Student: The target is a DUF1828 domain-containing protein from Pasteurellaceae, with this sequence: MICSTVLSNLGYECHSIADDLILINTPFTFEDGSVIQAYIEQVGENRFTVTDDAQTLWEMNGRGINLTTNRINHIKSTLKRYGLNLNDRAEINTTTSGEMLSHNLQRIIQAAIITDTLAMDWYNNVPIDKFEMTVKSDFRHHQFSQHIGFDVKKSGLSGHQITIPILLTGGERHTKQIFTTSVKAKGSWSSAYGVLGKIMDLTNPTAQINDESYVVIDDKAVGDQLNKLILLFNQSPAKILPYDKKDIWIEKLAA

The starting nanobody is: QVQLQESGGGLVQPGGSLRLSCAASGFDLGRHRIYWVRQAPEKGLEWVSTISNFGEETYYKDSVKGRFTVSRDNAKNTLYLQMNSLKPEDAAQYYCAKPSRLDFETGKLYWSRGQGTQVTVSS

The predicted pose of the binder on its target:
């Protein structure tokens, strides 16, 4: 196999491991910043296997994402649309001729990215945020003149990928980033601190104009901790939206 | 016959260092990505670090980043994990591993690994 100068110019690196095996470092990354890699192994005269060497699924497993039968079937269905297999060694692969190597390398990369994106919805160590689901449902039901995005990803100032639960965008209007948090009276505050960190990472302190940030708080559930929750977010550029006043503020956001 | 054998574990005080080794026989480590994983009592297997075929890419769990360094010597068919600034939470059985099987019915991923080496951190 021969590494191509064209691949090097696109940001690909090719390494010969053995006479029958090469490693491709791609210019693409998973959400955690690790480089997506692929192997090409010659398995016959004009037959090659292109594989991720189980990187995609093991990276998900290393992040604590539980695979289930339904999740595996979803991955397999997705991969099938790209002409790819998931085998019993957790490898995403295909067998191809030399003429189709570049095409199938790109398919492996696409599949790795898409599978990683599916995994972002499959957190196994994060409690289901019932309050966030409720707020999203309210936004889905309400009529907005703006475009609504759900679970939109942006890069923060740190370069870290941040998921924004609700994003309102419109032609000449400022973008509105809506977060939610619920802190039960005796519950963990990790959700609230996480939202604060995301808002701070999305806010350039030297910019004259930033997107507007809002946090919807579950003001009835928090009980006697409400003032502390308000004080926490008052230290941020976010505007606080008490859920008890939803009918008022959701109309104002829609205007 | 494919075998992985971990060594270099032991007892160390907090802040101390250990260097783990993983010797492979029956296959060429250079053909695969290799993982360091660990298992603490009453916990499942936890990913620690990954190294690519020539050591050109290394990846670490956030809690060990900056303290642990993975490396490989392909001429000796051996991997290493240098562990510095050890904490009590690092105590575990450490394994070098590669993926071996995915159970499609459960989604469970299985490792091909050695018997492991015990790391104990006590004050």
């Amino acid at each position: 196999m021969i590494c191509s100068t064209v691949l090097s110019n696109l940001g690909y690196e090719c390494h010969s491991i053995a006479d029958d095996l090469i490693l491709i470092n791609t210019p693409f990354t998973f959400e955690d910043g690790s480089v997506i890699q692929a192997y090409i192994e010659q398995v016959g005269e004009n037959r090659f296997t292109v594989t991720d060497d189980a990187q995609t699924l093991w990276e998900m497993n290393g992040r604590g994402i539980n695979l289930t039968t339904n999740r595996i079937n979803h991955i397999k269905s997705t991969l099938k649309r790209y002409g790819l297999n998931l085998n019993d060694r957790a490898e995403i692969n295909t067998t191809t001729s030399g003429e189709m190597l570049s095409h199938n390398l790109q398919r492996i990369i696409q599949a790795a990215i898409i599978t990683d994106t599916l995994a972002m919805d499959w957190y196994n160590n994060v409690p289901i945020d019932k309050f966030e689901m409720t707020v999203k449902s309210d936004f889905r039901h309400h009529q907005f003149s703006q475009h609504i995005g759900f679970d939109v990803k942006k890069s923060g100032l740190s370069g870290h990928q941040i998921t924004i639960p609700i994003l309102l965008t419109g032609g000449e209007r400022h973008t509105k980033q809506i977060f939610t948090t619920s802190v039960k009276a005796k519950g963990s505050w990790s959700s609230a601190y996480g939202v604060l960190g995301k808002i701070m990472d999305l806010t350039n302190p030297t910019a004259q104009i930033n997107d507007e940030s809002y946090v919807v708080i579950d003001d009835k559930a928090v009980g006697d901790q409400l003032n502390k929750l308000i004080l926490l977010f008052n230290q941020s550029p976010a505007k606080i939206l008490p859920y008890d006043k939803k009918d008022i503020w959701i109309e104002k956001l829609a205007a | 016959q494919v075998q992985l054998q971990e060594s270099g574990g032991g007892l160390v005080q907090p802040g101390g260092s250990l260097r783990l080794s993983c010797a492979a026989s029956g296959f060429d480590l250079g053909r695969h990505r290799i993982y360091w994983v660990r298992q603490a009592p009453e916990k499942g297997l936890e990913w620690v670090s990954t190294i690519s075929n020539f050591g050109e890419e290394t990846y670490y769990k956030d809690s060990v980043k900056g303290r642990f360094t993975v490396s490989r010597d392909n001429a000796k068919n051996t991997l290493y994990l240098q562990m510095n600034s050890l904490k009590p939470e690092d105590a575990a059985q450490y394994y070098c591993a590669k993926p071996s099987r995915l159970d499609f019915e459960t989604g469970k991923l299985y490792w091909s690994r050695g018997q492991g080496t015990q790391v104990t951190v006590s004050s």

Tutor: All the structures and binding effects we discuss are predicted by computation, not measured.

Student: What does L109Y do in the binder's CDR3?

Tutor: It ranks lower than the start. Leu109 rests against the target's Trp58, Asn61 and Leu67, while the tyrosine variant cannot be placed reliably. The larger ring may not fit there, so leucine stays.

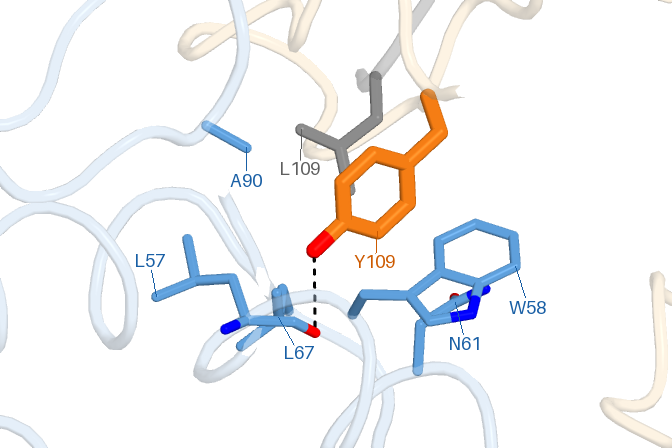
L109Y near target Trp58, Asn61 and Leu67, with the old side chain gray, the new one orange and target residues blue. These views use one predicted model apiece and draw its polar contacts as dashes; a bond that most other predictions lack is treated as absent in the text.

Student: And T106H, in the same loop?

Tutor: The calculation disfavors it. Thr106 only grazes target Leu67, Thr68 and Thr69, yet with histidine no dependable bound arrangement emerges. A ring may be awkward at this edge, though such light contacts leave the cause open.

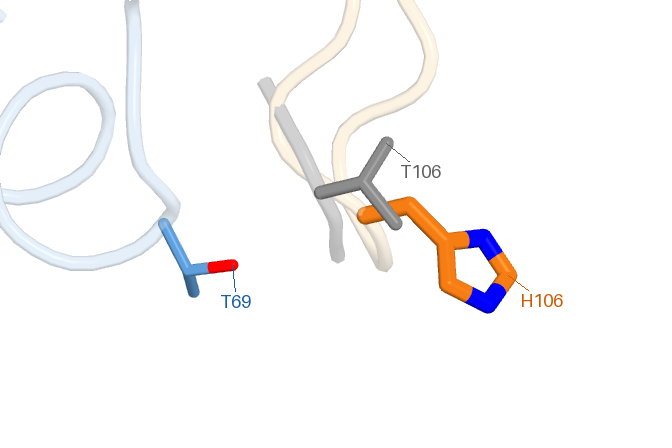
T106H beside target Thr69.

Student: What about two CDR3 swaps together, F104E/Y110A?

Tutor: Predicted binding is weaker. Phe104 lies against target Ile72, Leu86, Asn87 and Asp88, whereas Tyr110 just brushes target Trp58. The variant's placement is uncertain. Glutamate would bring a negative charge to a partly hydrophobic patch beside an aspartate, which seems costly, but this step cannot separate the two swaps.

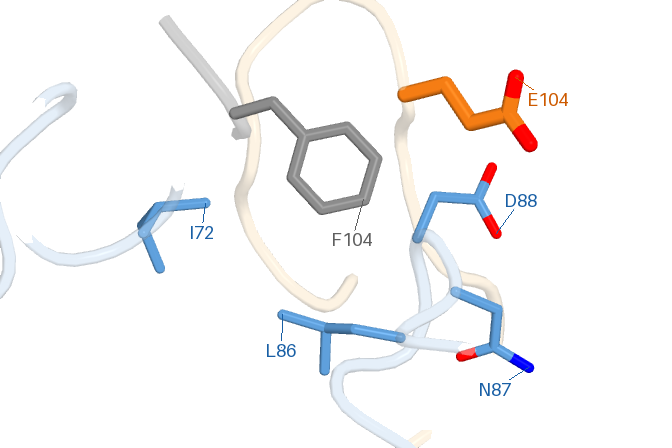
F104E laid onto the earlier design's pose, with target Ile72, Leu86, Asn87 and Asp88.

Student: How does R31K/Y110H fare?

Tutor: It is inferior by the score, so the start remains the parent sequence. In CDR1, Arg31 forms a salt bridge with target Asp20 and leans on target Leu21. Lysine keeps the charge but lacks arginine's broad, flat hydrogen-bonding group, while histidine alters the light contact with target Trp58. No trustworthy pose results, and either swap could be responsible.

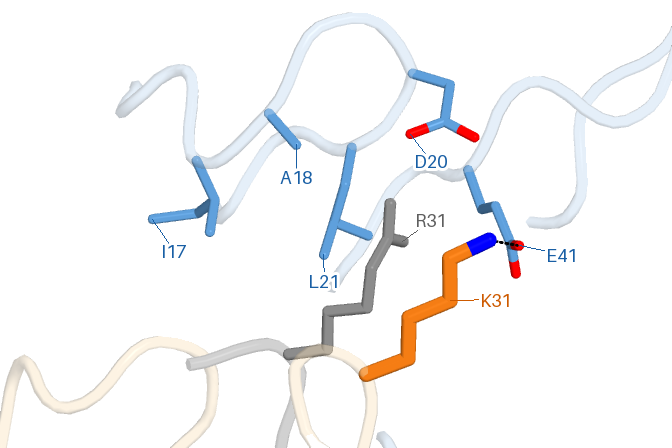
R31K near target Asp20, Leu21 and Glu41.

Student: What happens with S100G in CDR3?

Tutor: It ranks higher and becomes the parent sequence. Ser100 skims target Asp88 and Arg89; glycine does likewise and also comes near target Trp58. Elsewhere, binder Tyr35 loses contact with target Trp58, and binder Trp47 with target Gly62. The contacts do not explain the gain, though glycine may let the loop bend more comfortably.

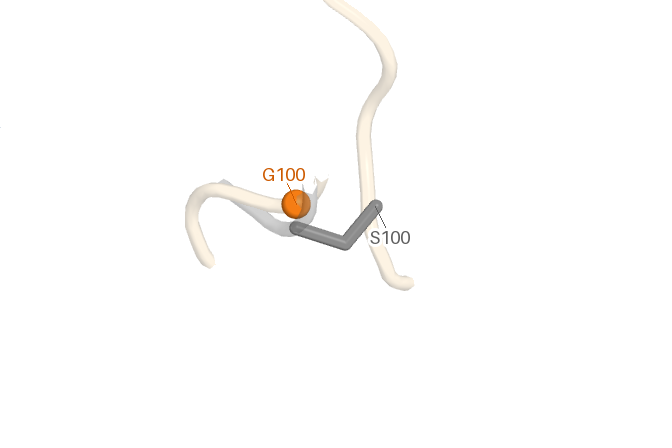
S100G with the old binder laid onto the new pose and no target residue close enough to draw.

Student: On that background, what does N53K/Y59M do in CDR2?

Tutor: The predicted effect is negative. Binder Asn53 touches target Ile17, Leu23 and Tyr39, hydrogen-bonding to that tyrosine. Lysine trades all this for a salt bridge with the target's Asp53. Methionine keeps binder Tyr59's contact with target Ser34 but loses its hydrogen bond to the target's Val35 backbone. Binder Arg31 also leaves target Asp20 and Leu21, and binder Phe54 leaves target His15. The new salt bridge apparently cannot repay these losses, and neither swap is kept.

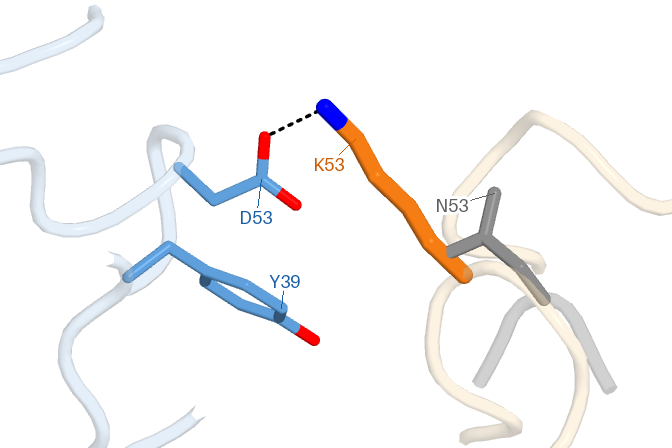
N53K with target Tyr39 and Asp53, the old binder laid onto the new pose.

Student: And S52K, next door?

Tutor: This variant ranks below the parent sequence. Ser52 hardly reaches target Gln37, whereas lysine lies against it and hydrogen-bonds to it. Meanwhile binder Arg33 gives up its bonds to target Gln37 and Glu59 for bonds to target Asp53, and binder Glu56 loses its hydrogen bond to target Asn25. Lysine seems to make its contact by disturbing an existing polar network.

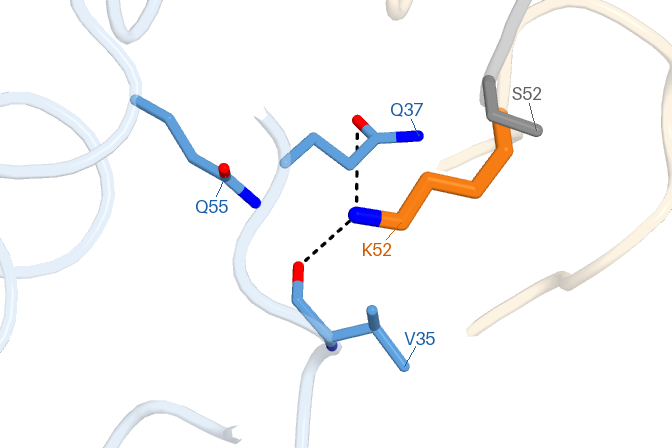
S52K among target Val35, Gln37 and Gln55.

Student: What about S52T?

Tutor: It is also disfavored by the calculation, so serine stays. Threonine makes fuller contact with target Gln37, which alone does not explain the drop. Since both replacements are larger than serine, space here may be limited.

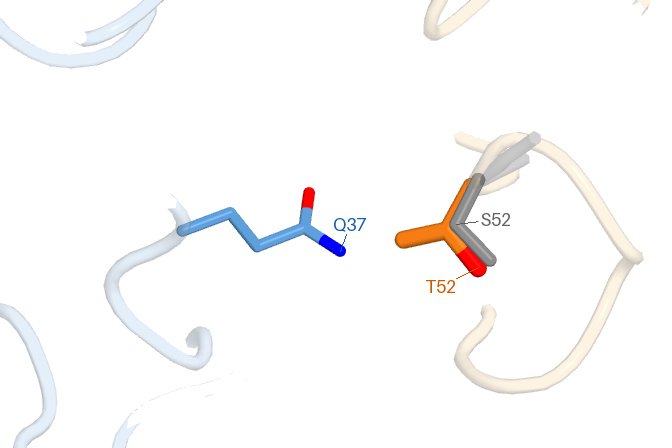
S52T beside target Gln37.

Student: How does E57Y, also in CDR2, turn out?

Tutor: Predicted binding is stronger, and the swap joins S100G in the parent sequence. Glu57 contacts target Val35, while tyrosine spans both Val35 and Asn25. Binder Arg33 gains hydrogen bonds to target Tyr39 and the Asp53 backbone but loses its salt bridge with target Glu59, and binder Asn53 slips off target Ile17. An aromatic ring plausibly covers valine better than a charged group does, although the surrounding shifts may contribute.

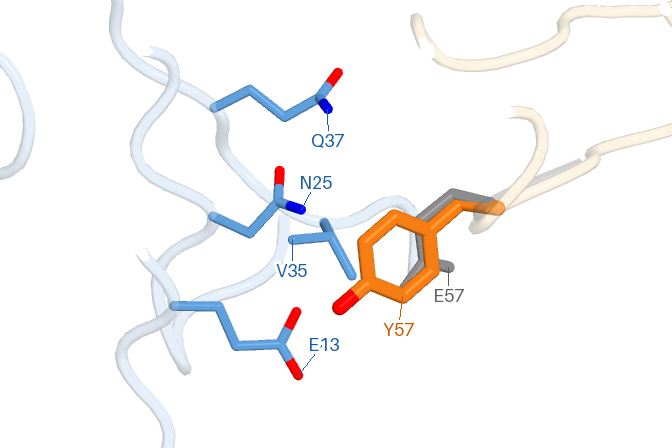
E57Y near target Asn25 and Val35, the old binder laid onto the new pose.

Student: Back in CDR3, what does L109T do?

Tutor: It ranks far lower. Threonine still meets target Trp58 and Asn61, even hydrogen-bonding to the latter, but loses leucine's contact with target Leu67. Binder Phe104 gains a backbone hydrogen bond to target Thr69, yet binder Leu102 loses packing against target Leu86 and Asp88, and binder Arg33 loses its bond to target Tyr39. Taken with L109Y, this suggests a site suited to leucine's size and nonpolar surface, so leucine remains.

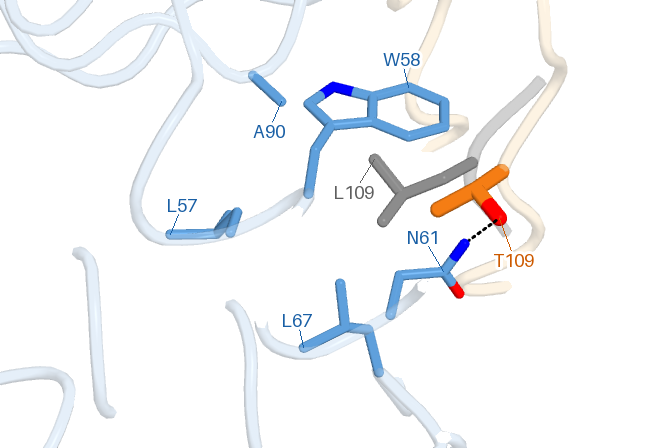
L109T among target Leu57, Trp58, Asn61 and Leu67.

Student: What comes of I34M/P99A?

Tutor: The pair is superior by the score, and both are carried forward. Position 34, in CDR1, has no lasting target contact as either residue. In CDR3, Pro99 touches target Ala54 and Trp58, while alanine retains only Trp58. Nearby, binder Arg101 gains a salt bridge with target Asp88. Removing proline's constraint might allow that, or methionine might adjust the binder's core, but neither swap can be credited alone.

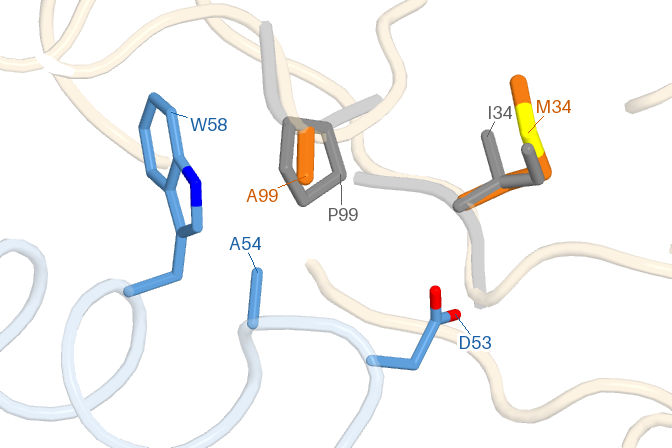
I34M/P99A with target Asp53, Ala54 and Trp58.

Student: And T106F?

Tutor: Its predicted effect is negative, so threonine is retained. Phenylalanine only brushes target Leu67 and Thr69, and threonine's faint contact with target Thr68 disappears. As histidine also ranks lower, this position seems a poor home for bulky rings.

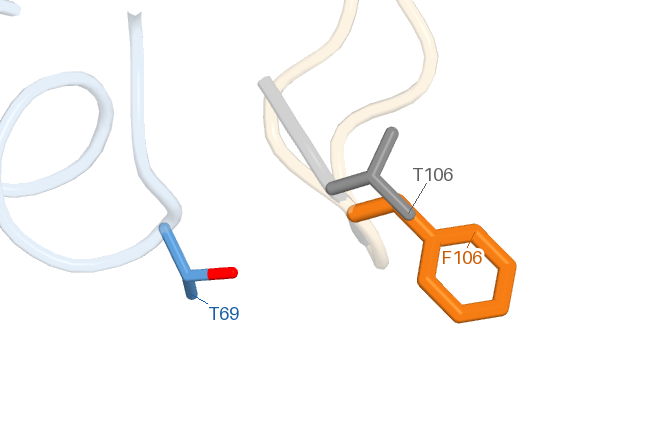
T106F beside target Thr69.

Student: What does G30I do in CDR1?

Tutor: The calculation favors it, and it enters the parent sequence. Glycine scarcely reaches target Ile17, whereas isoleucine settles against it. Burying these hydrophobic side chains together is the likely benefit.

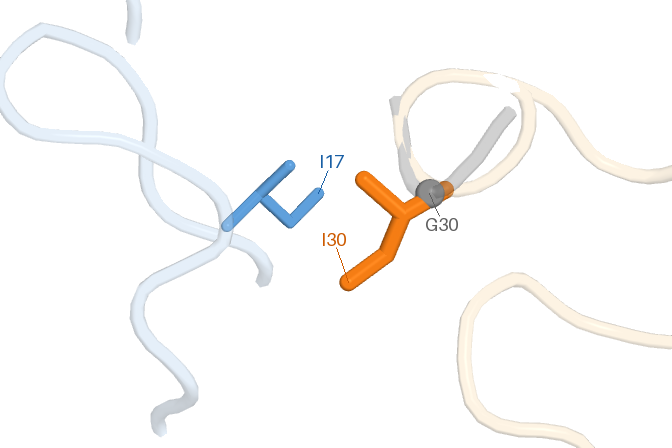
G30I beside target Ile17.

Student: How about E56A in CDR2?

Tutor: Predicted binding is about the same, and the parent sequence keeps glutamate. Glu56 hydrogen-bonds to target Asn25, while alanine makes no consistent contact. That bond may be worth little, perhaps because water can satisfy both partners equally well.

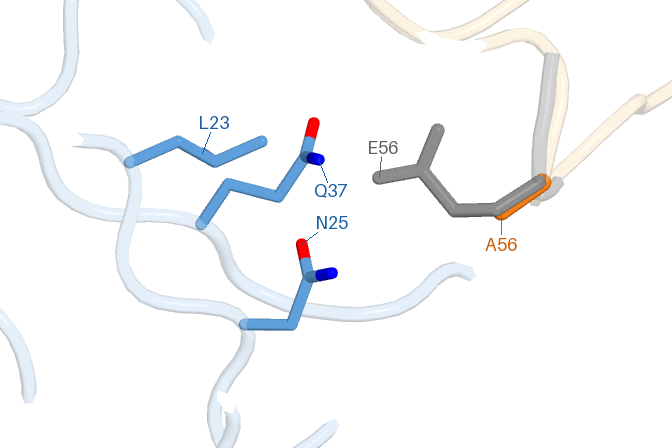
E56A near target Leu23, Asn25 and Gln37.

Student: Which design is best overall?

Tutor: The one carrying G30I/I34M/E57Y/P99A/S100G, which ranks far higher than the start and has a confidently predicted interface. Its sequence is: QVQLQESGGGLVQPGGSLRLSCAASGFDLIRHRMYWVRQAPEKGLEWVSTISNFGEYTYYKDSVKGRFTVSRDNAKNTLYLQMNSLKPEDAAQYYCAKAGRLDFETGKLYWSRGQGTQVTVSS

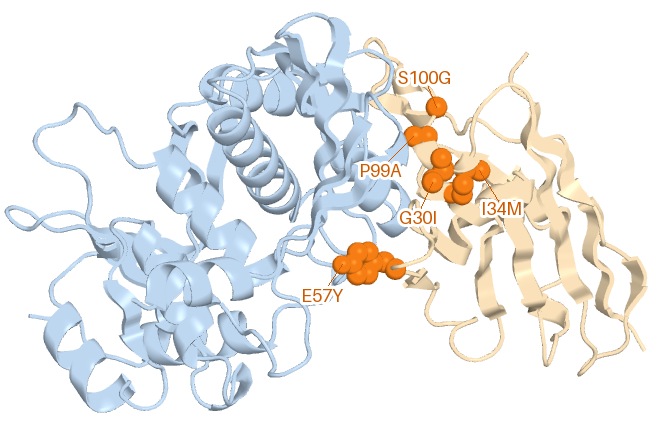
The whole final complex, with the target pale blue, the binder pale orange and side chains that differ from the start as orange spheres.

Student: So what does this target want from a binder?

Tutor: The predictions favor a hydrophobic CDR3 face. Binder Ala99, Leu109 and Trp111 gather around target Trp58, with leucine preferred over tyrosine or threonine at 109. Binder Leu102 and Phe104 cover target Ile72 and Leu86. In the other loops, the calculation favors aliphatic Ile30 against target Ile17 and aromatic Tyr57 over target Asn25 and Val35.

Polar contacts complete the modelled interface. Binder Arg31 and Arg101 pair with target Asp20 and Asp88, and binder Asn53 and Tyr59 hydrogen-bond to target Tyr39 and the Val35 backbone, though no step isolates their individual worth.

The predictions also favor keeping binder positions 52, 100 and 106 small, as serine, glycine and threonine. They argue against rings at 106, possibly against a negative charge at 104, and against gaining a hydrogen bond or salt bridge at the expense of the contacts around it.